# Fitting a nanobody to a MaoC-like domain

This site asks a binder to cover nonpolar side chains while accommodating nearby aspartates, an arginine and exposed backbone, all of which are costly to bury without a polar partner. The target is a MaoC-like domain-containing protein from Hyphomicrobiales, and the binder is a nanobody. All structures and binding outcomes here are computed predictions, with no experimental measurement behind them.

Target sequence: MSGEIKIGDKLPETVIGPFDAEALARYAEVSGDDNPLHLDDALAARIGLAAPPVHGMKLLAAFEPMLKGWRKDLRLVGLSAKFIQPILRGETVTLSGRVLRASDDEVFVRLFAHGAARTPGVIGEATLRRGTRS

Starting nanobody: QVQLQESGGGLVQAGGSLRLSCAASGIIIRNGVMAWYRQTPGKQRERIAIIFPEGATTYVDSVKGRFTISRDDAKNTMYLQMNSLIPEDTAVYYCNLVRIRKKPLDDFWGRGTQVTVSS

A model of the two together, with the target as the first chain:
């Protein structure tokens, strides 16, 4: 059983990637997001990127396993993000977070995905609900 | 036919602000990568800010924290908010759109708008 959740608590960090070209091609195929920005090295170079960026929705979706691994007794009821800067193919991605609010029935967390840059590529927010014991 | 039209340039004192607009016609900006470039006489055109279809942005170090690129897909218009301007920001500013879902890749450019920052 997990202990009490407090404002400022850090979520466990999760490392994902780095993603290679095959990983992004597989994601494009299964998700249906075949935007060439994520797949075409010549396009990425043309617009000034060192490599194709990872799909923003792939990064957002990765927060869910991190949250489930943190607290199985909480139910995810909302998840959103702003895409701040691209995280590129080949970068190791660190997912992290902090509790911003916690009540008897609800927990609100701020989430981050960092690639190689010091500033995050994705800033997310999640709302989680407690069980009936609240 | 595709046209990109910049506006909002002009003369401003150091420390001031300007907002540039780039209105697009004949093409939907939602699907492309857009950027602002600037050029001073005798120098190569410099890409200073990029906005991606998902909303992510990048900036060169010289403008980070002072300039903000954005777009309004409903108005088919990109913006550059320029704060804390310094004389080194004096340049012609160009709007750029790269169409990413059509081959061969097409670049589209505006005619440019002059920004002059006086001390």
């Amino acid at each position: 059983m997990s202990g009490e959740i407090k404002i400022g608590d850090k979520l466990p960090e999760t490392v994902i990637g780095p993603f290679d070209a095959e990983a992004l091609a597989r994601y494009a195929e299964v998700s249906g997001d075949d935007n060439p920005l994520h797949l075409d090295d010549a396009l990425a170079a043309r617009i000034g990127l060192a490599a194709p960026p990872v799909h923003g929705m792939k990064l957002l979706a990765a927060f869910e396993p991190m949250l489930k691994g943190w607290r199985k007794d909480l139910r995810l009821v909302g998840l959103s993000a702003k895409f701040i800067q691209p995280i590129l193919r080949g970068e190791t991605v660190t997912l992290s977070g902090r509790v911003l609010r916690a009540s008897d029935d609800e927990v609100f967390v701020r989430l981050f995905a960092h690639g190689a840059a010091r500033t995050p590529g994705v800033i997310g927010e999640a709302t989680l609900r407690r069980g009936t014991r609240s | 036919q595709v046209q990109l039209q910049e506006s909002g340039g002009g003369l401003v004192q150091a420390g001031g602000s300007l907002r540039l607009s780039c209105a697009a016609s004949g093409i939907i900006i939602r699907n492309g990568v857009m950027a602002w470039y600037r050029q001073t006489p005798g120098k190569q055109r410099e890409r200073i800010a990029i906005i991606f279809p998902e909303g992510a942005t990048t900036y060169v170090d010289s403008v980070k924290g002072r300039f903000t690129i954005s777009r309004d897909d409903a108005k088919n218009t990109m913006y550059l908010q320029m704060n804390s301007l310094i004389p080194e920001d004096t340049a012609v500013y160009y709007c750029n759109l790269v169409r990413i879902r059509k081959k061969p890749l097409d670049d589209f450019w505006g005619r440019g708008t002059q920004v002059t920052v006086s001390s």

Numbering runs sequentially along each chain and follows no antibody scheme. Every mutation is in the binder, and each mutant is built from and compared with the incumbent, the best design so far.

## Mutant 1: V33T and A56S

V33T in CDR1 and A56S in CDR2 are predicted to destabilize the complex severely. In the incumbent, V33 touches target I47, while A56 lies against target F83 and Q85 and pairs its backbone with F83. Hydroxyls may be costly at these contacts, but the mutant cannot be placed reliably enough to check. The starting design stays.

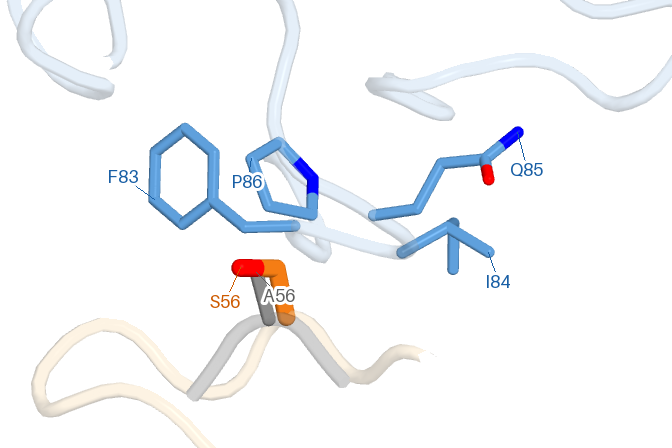
A56S beside target F83, I84, Q85 and P86, with the old side chain gray, the new one orange and target residues blue. Only one of the repeated predictions is pictured each time, with dashes for its possible hydrogen bonds; a bond that most other predictions lack is treated as absent in the text.

## Mutant 2: A56L and R101Q

Pairing A56L with R101Q in CDR3 is predicted to impair binding greatly. Leucine may crowd alanine's space beside target F83, and glutamine lacks the charge for R101's salt bridge to target D34. With no dependable pose, neither explanation can be favored, and both mutations are dropped.

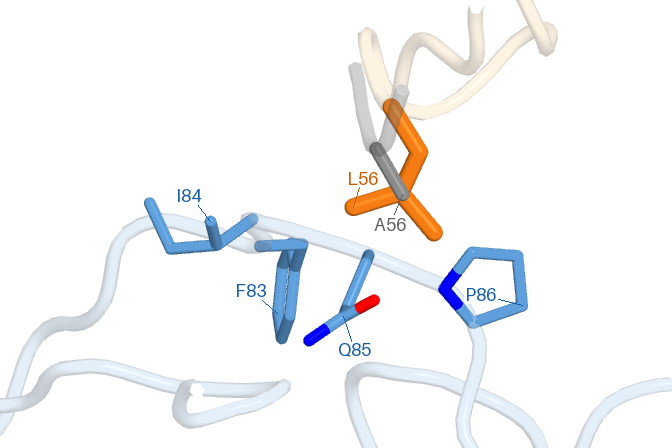
A56L with target F83, I84, Q85 and P86.

## Mutant 3: E54Y, V98M and I100F

The mutant carrying E54Y in CDR2 and V98M and I100F in CDR3 is predicted to bind more weakly. Y54 replaces an acid near target D33 with a hydrogen-bond partner, but gives up a bond to the target G56 backbone. M98 still meets target I47, and F100 extends beyond target L43 to N35, P36 and L37. However, binder R101 loses its salt bridge and V33 leaves target I47, which may outweigh the gains. The incumbent stands.

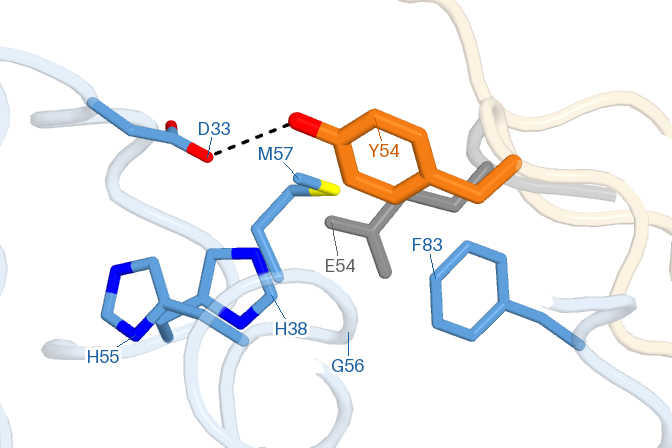
E54Y among target D33, G56, M57 and F83.

## Mutant 4: E54K and V98Y

E54K with V98Y is predicted to be deleterious. K54 rests against target F83 without glutamate's bond to target G56, while Y98 retains target I47 and adds a hydrogen bond to the target R46 backbone. The salt bridge to target D34 passes from binder R101 to K102. Reversing the charge near target D33 is not enough in this combination, which is discarded.

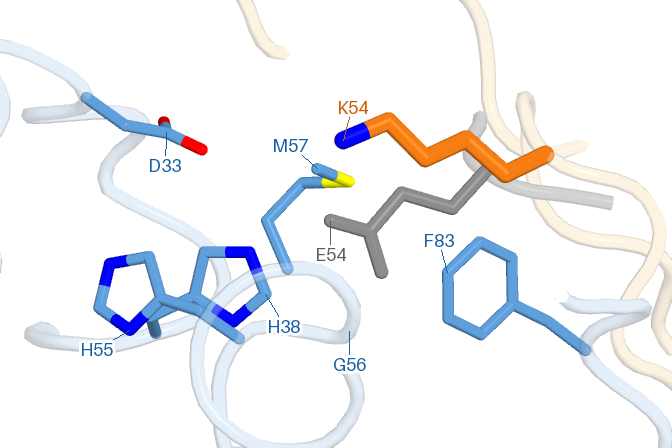
E54K near target D33, G56 and F83.

## Mutant 5: G32N

G32N in CDR1 is predicted to improve binding. Neither residue makes a persistent target contact, but binder framework residue R47 now meets target I47, and binder L105 gains packing and a backbone hydrogen bond with target R46. Replacing a flexible glycine may help position the neighboring loops. G32N enters the incumbent.

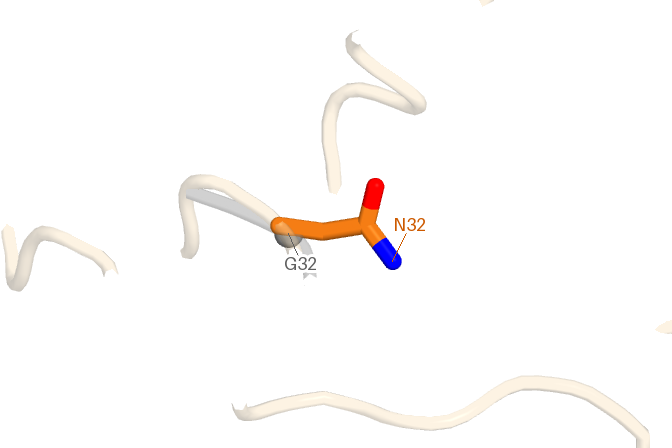
G32N, with no target residue near enough to be drawn.

## Mutant 6: A56L and R101G

Together, A56L and R101G are predicted to be strongly deleterious, so neither is kept. No trustworthy pose emerges. Glycine cannot preserve arginine's contacts with target D34 and P36, and leucine again adds bulk beside target F83. Every mutant so far that replaces A56 fares badly, though each also carries another mutation.

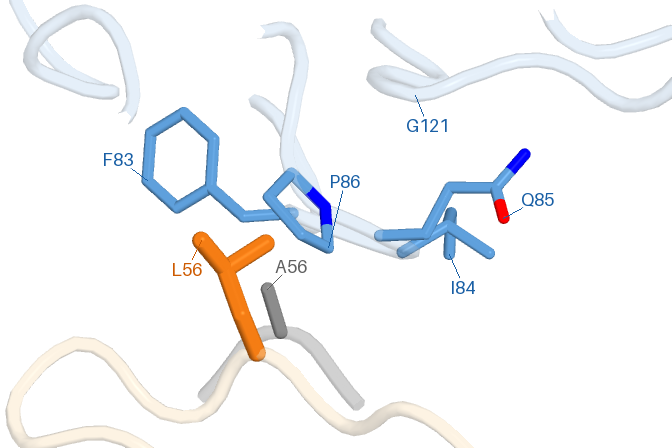
A56L alongside target F83, Q85, P86 and G121.

## Mutant 7: T58I, V98I and L105Y

With T58I in CDR2 and V98I and L105Y in CDR3, the nanobody is predicted to bind more tightly. Y105 preserves leucine's contact with target L43 and backbone bond to target R46, while reaching target P36 and hydrogen-bonding to D40. A ring tipped with a hydroxyl suits such a boundary between nonpolar and acidic surface.

I58 meets target P86 as threonine does, and I98 only grazes target L43 and I47. Tyrosine offers the most visible explanation, but its contribution is not isolated. All three mutations carry forward.

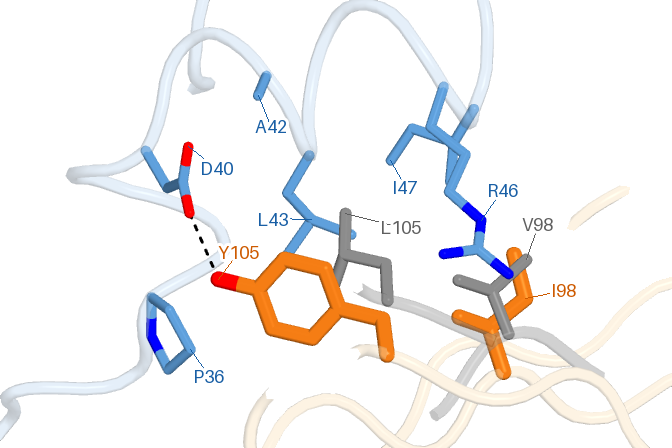
L105Y and V98I with target P36, D40, L43, R46 and I47.

## Mutant 8: I28S and I100L

I28S in CDR1 plus I100L is predicted to be roughly neutral. Position 28 has no lasting target contact either way. L100 keeps target L43 and adds P36, while binder V33 switches from target I47 to L37. These look like comparable ways to cover the same patch, and the incumbent remains.

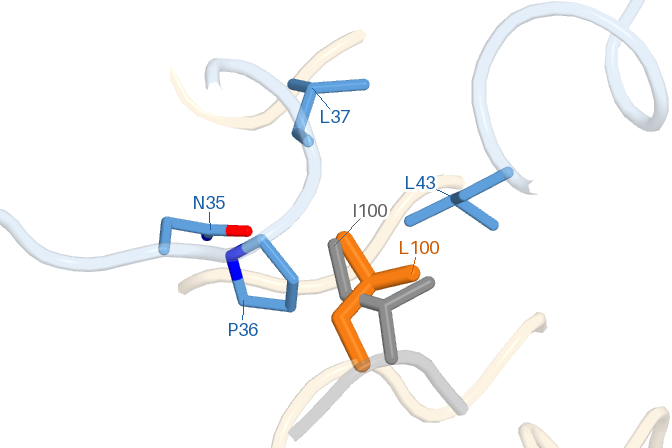
I100L beside target N35, P36, L37 and L43.

## Mutant 9: I100M, R101S and D107Y

The CDR3 combination I100M, R101S and D107Y is predicted to leave binding about unchanged. Salt bridges from R101 to target D34 and from D107 to target R46 disappear. In exchange, Y107 packs and hydrogen-bonds with R46, and M100 adds target N35 and P36 to its L43 contact. The bridges therefore seem replaceable, perhaps because new packing compensates. Nothing is adopted.

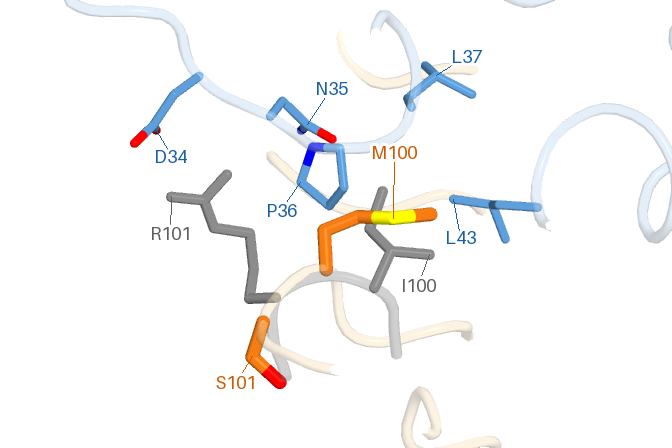
I100M and R101S near target D34, N35, P36 and L43.

## Mutant 10: V33F and T57I

V33F combined with T57I in CDR2 is predicted to impair binding sharply. I57 keeps the backbone pairing with target I84 but lacks threonine's hydroxyl for a further bond to that backbone. F33 touches target L37 as well as I47, while binder P53 loses L37. The missing hydroxyl, the intruding ring or both could be responsible, and the incumbent holds.

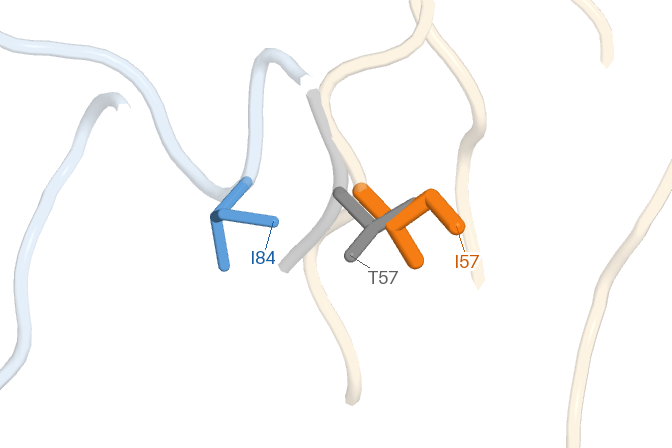
T57I next to target I84.

## Mutant 11: F52W

F52W in CDR2 is predicted to destabilize the complex greatly. Phenylalanine spans target L37, I47, L49 and P86, whereas tryptophan retains only L37 and P86. Binder P53 also loses target L37, and binder E54 and A56 stop packing against target F83. The larger ring probably fits poorly and displaces its loop. F52 stays.

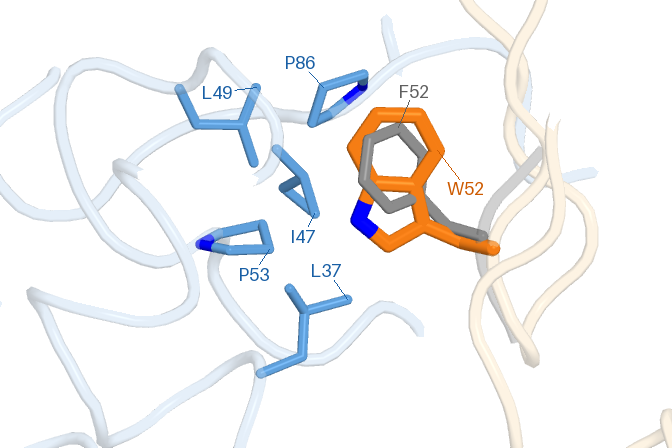
F52W among target L37, I47, L49 and P86.

## Mutant 12: G55A, R101K and Y105R

G55A in CDR2, with R101K and Y105R, is predicted to be deleterious. Position 55 still only brushes target F83, and K101 preserves the bridge to target D34. R105 turns tyrosine's hydrogen bond with target D40 into a salt bridge, but binder K103 loses its own bridge to D40. The new charge may simply displace an existing partner. None of these mutations is retained.

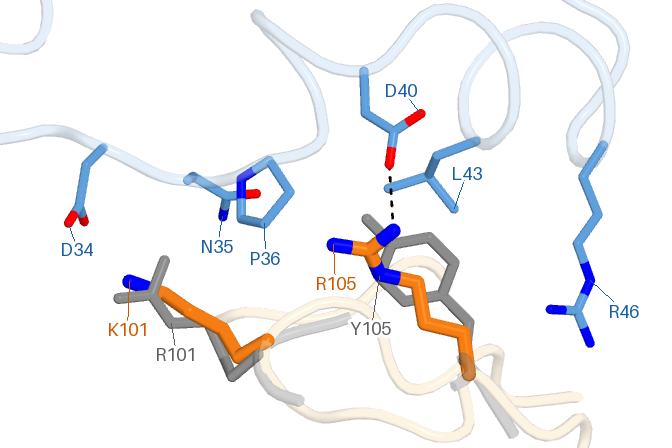
Y105R and R101K with target D34, P36, D40 and R46.

## Mutant 13: I28S and R99D

I28S paired with R99D in CDR3 is predicted to stabilize the complex, and this mutant becomes the incumbent. Neither position consistently touches the target before or after. Elsewhere, binder V33 adds target L37, and binder I100 moves from target L43 to P36. These shifts do not clearly explain the gain, and neither mutation is tested alone.

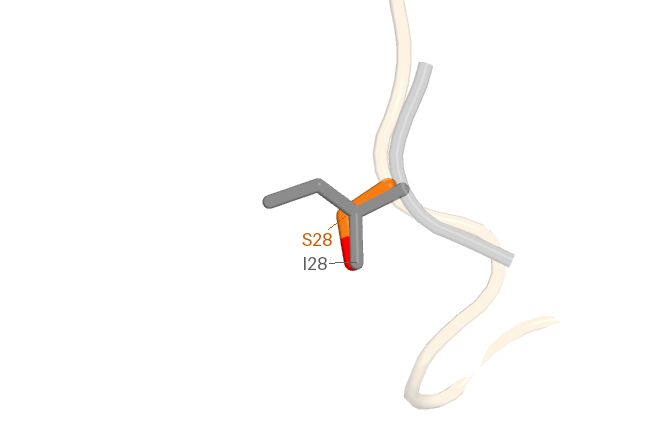
I28S, with no target residue within drawing distance.

## Mutant 14: E54Y and Y105Q

The E54Y and Y105Q mutant is predicted to bind more weakly. Y54 lies against target H38 and F83 but forfeits glutamate's hydrogen bonds to the target G56 and M57 backbone. Q105 keeps target L43 and the backbone bond to R46, yet loses target P36 and D40. Either set of losses could matter, and the incumbent is unchanged.

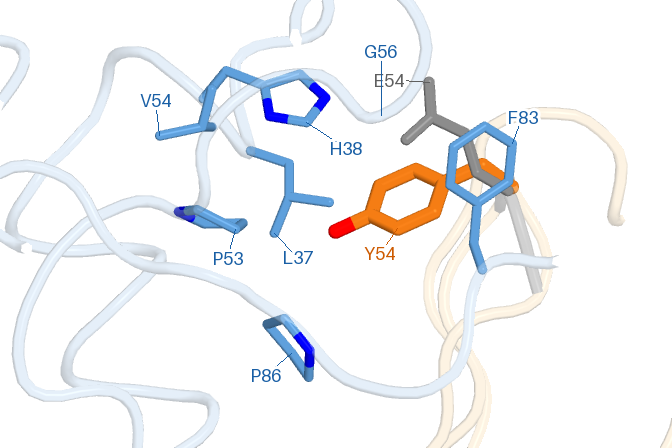
E54Y near target L37, H38, G56 and F83.

## Mutant 15: I50P and E54Y

I50P and E54Y, both in CDR2, are predicted to impair binding. Position 50 only skims target I47 in either form, although proline could distort the binder backbone. Y54 again lacks the bonds to target G56 and M57, while binder P53 leaves target L37 and binder T57 loses its side-chain bond to target I84. The disturbance appears to spread along the loop, and the pair is set aside.

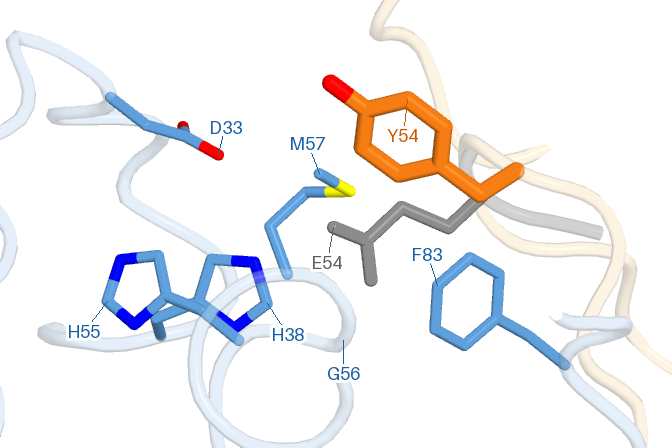
E54Y with target D33, G56, M57 and F83.

## Mutant 16: F52K, P53R and T57I

F52K, P53R and T57I together are predicted to be highly deleterious. They put charges where F52 and binder P53 cover the hydrophobic patch around target L37, and remove the hydroxyl that bonds to target I84. Burying those charges is plausibly costly, but the mutant's pose is too uncertain to assign contacts. The incumbent stays.

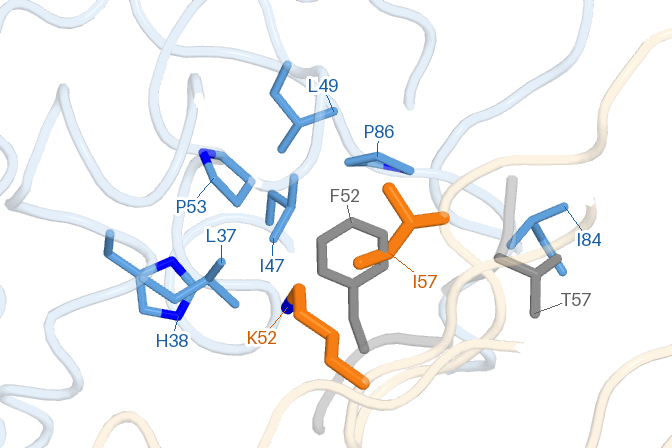
F52K and T57I, overlaid on the incumbent's pose, with target L37, I47, L49, I84 and P86.

## Mutant 17: E54D

E54D is predicted to be essentially neutral. The shorter acid still touches target F83, but loses both the bonds to target G56 and M57 and the close approach to target D33. Reduced repulsion may offset the lost bonds, which are evidently not indispensable in the model. E54 is kept.

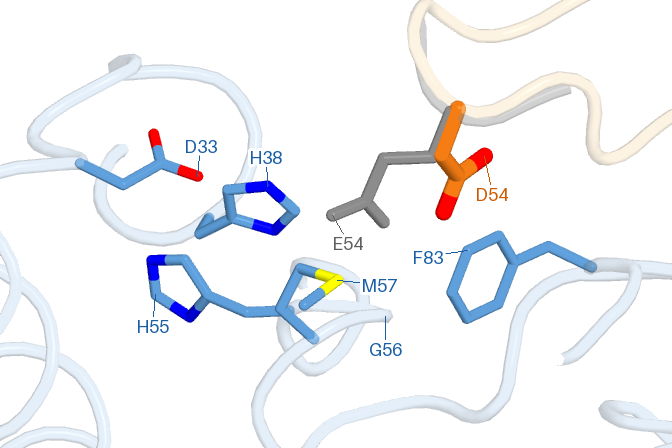
E54D beside target D33, G56, M57 and F83.

## Mutant 18: V33M and I98Y

V33M with I98Y is predicted to destabilize the complex. M33 touches target L37 and I47 just as valine does. Y98 turns glancing contacts into packing with target L43 and R46 and a hydrogen bond to R46, but binder R47 no longer packs against target I47. Added bulk may disturb the surrounding fit, though the contacts leave the cause unclear. Neither mutation is kept.

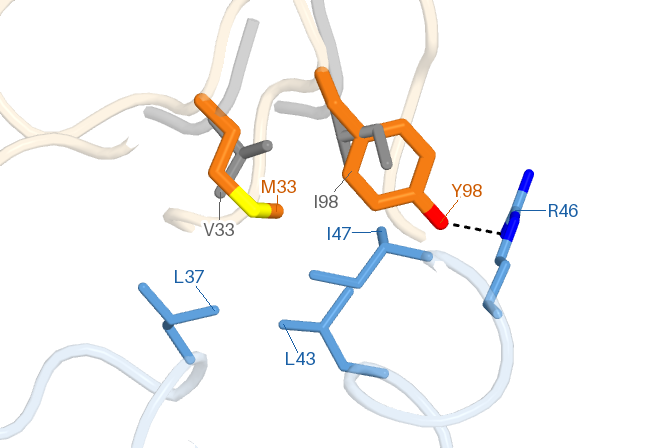
V33M and I98Y with target L37, L43, R46 and I47.

## The resulting design

The best design overall is mutant 13, which carries I28S, G32N, T58I, V98I, R99D and L105Y. It has a confidently modelled interface and is predicted to bind far more tightly than the starting nanobody.

Final sequence: QVQLQESGGGLVQAGGSLRLSCAASGISIRNNVMAWYRQTPGKQRERIAIIFPEGATIYVDSVKGRFTISRDDAKNTMYLQMNSLIPEDTAVYYCNLIDIRKKPYDDFWGRGTQVTVSS

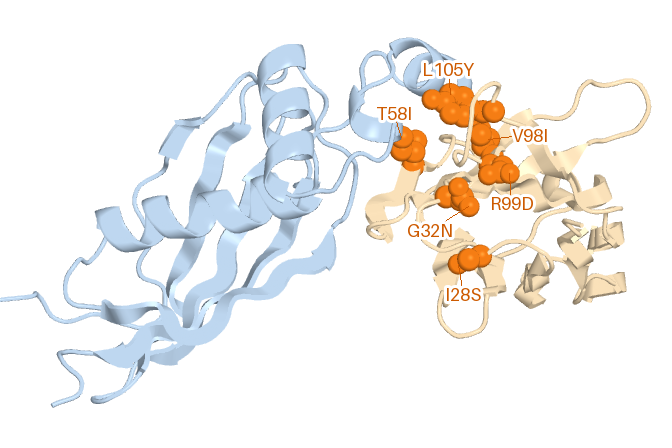
The whole final complex, with the target pale blue, the binder pale orange and side chains that differ from the start as orange spheres.

## What this target wants from a binder

The predictions favor a closely fitted CDR2. Binder F52 spans target L37, I47, L49 and P86, supported by nonpolar binder residues V33, P53 and I58. A small A56 and a hydroxyl-bearing T57 pair with the backbone of target F83 and I84. Either acid serves at binder position 54, despite nearby target D33.

In CDR3, the favored arrangement has Y105 covering target P36 and L43 and sharing target D40 with binder K103. Binder position 100 appears to accept several aliphatic side chains, and D107 pairs with target R46, although that bridge seems replaceable. Positions without direct contacts also deserve attention, as G32N shows.

The clearest thing to avoid is tryptophan at binder position 52. With less certainty, because the mutations come in combinations, the predictions also disfavor positive charges at 52 and 53, larger residues at 33 and 56, bulky residues at 98, tyrosine or lysine at 54, and loss of the hydroxyl at 57. A new contact should be weighed against whatever its neighbors give up.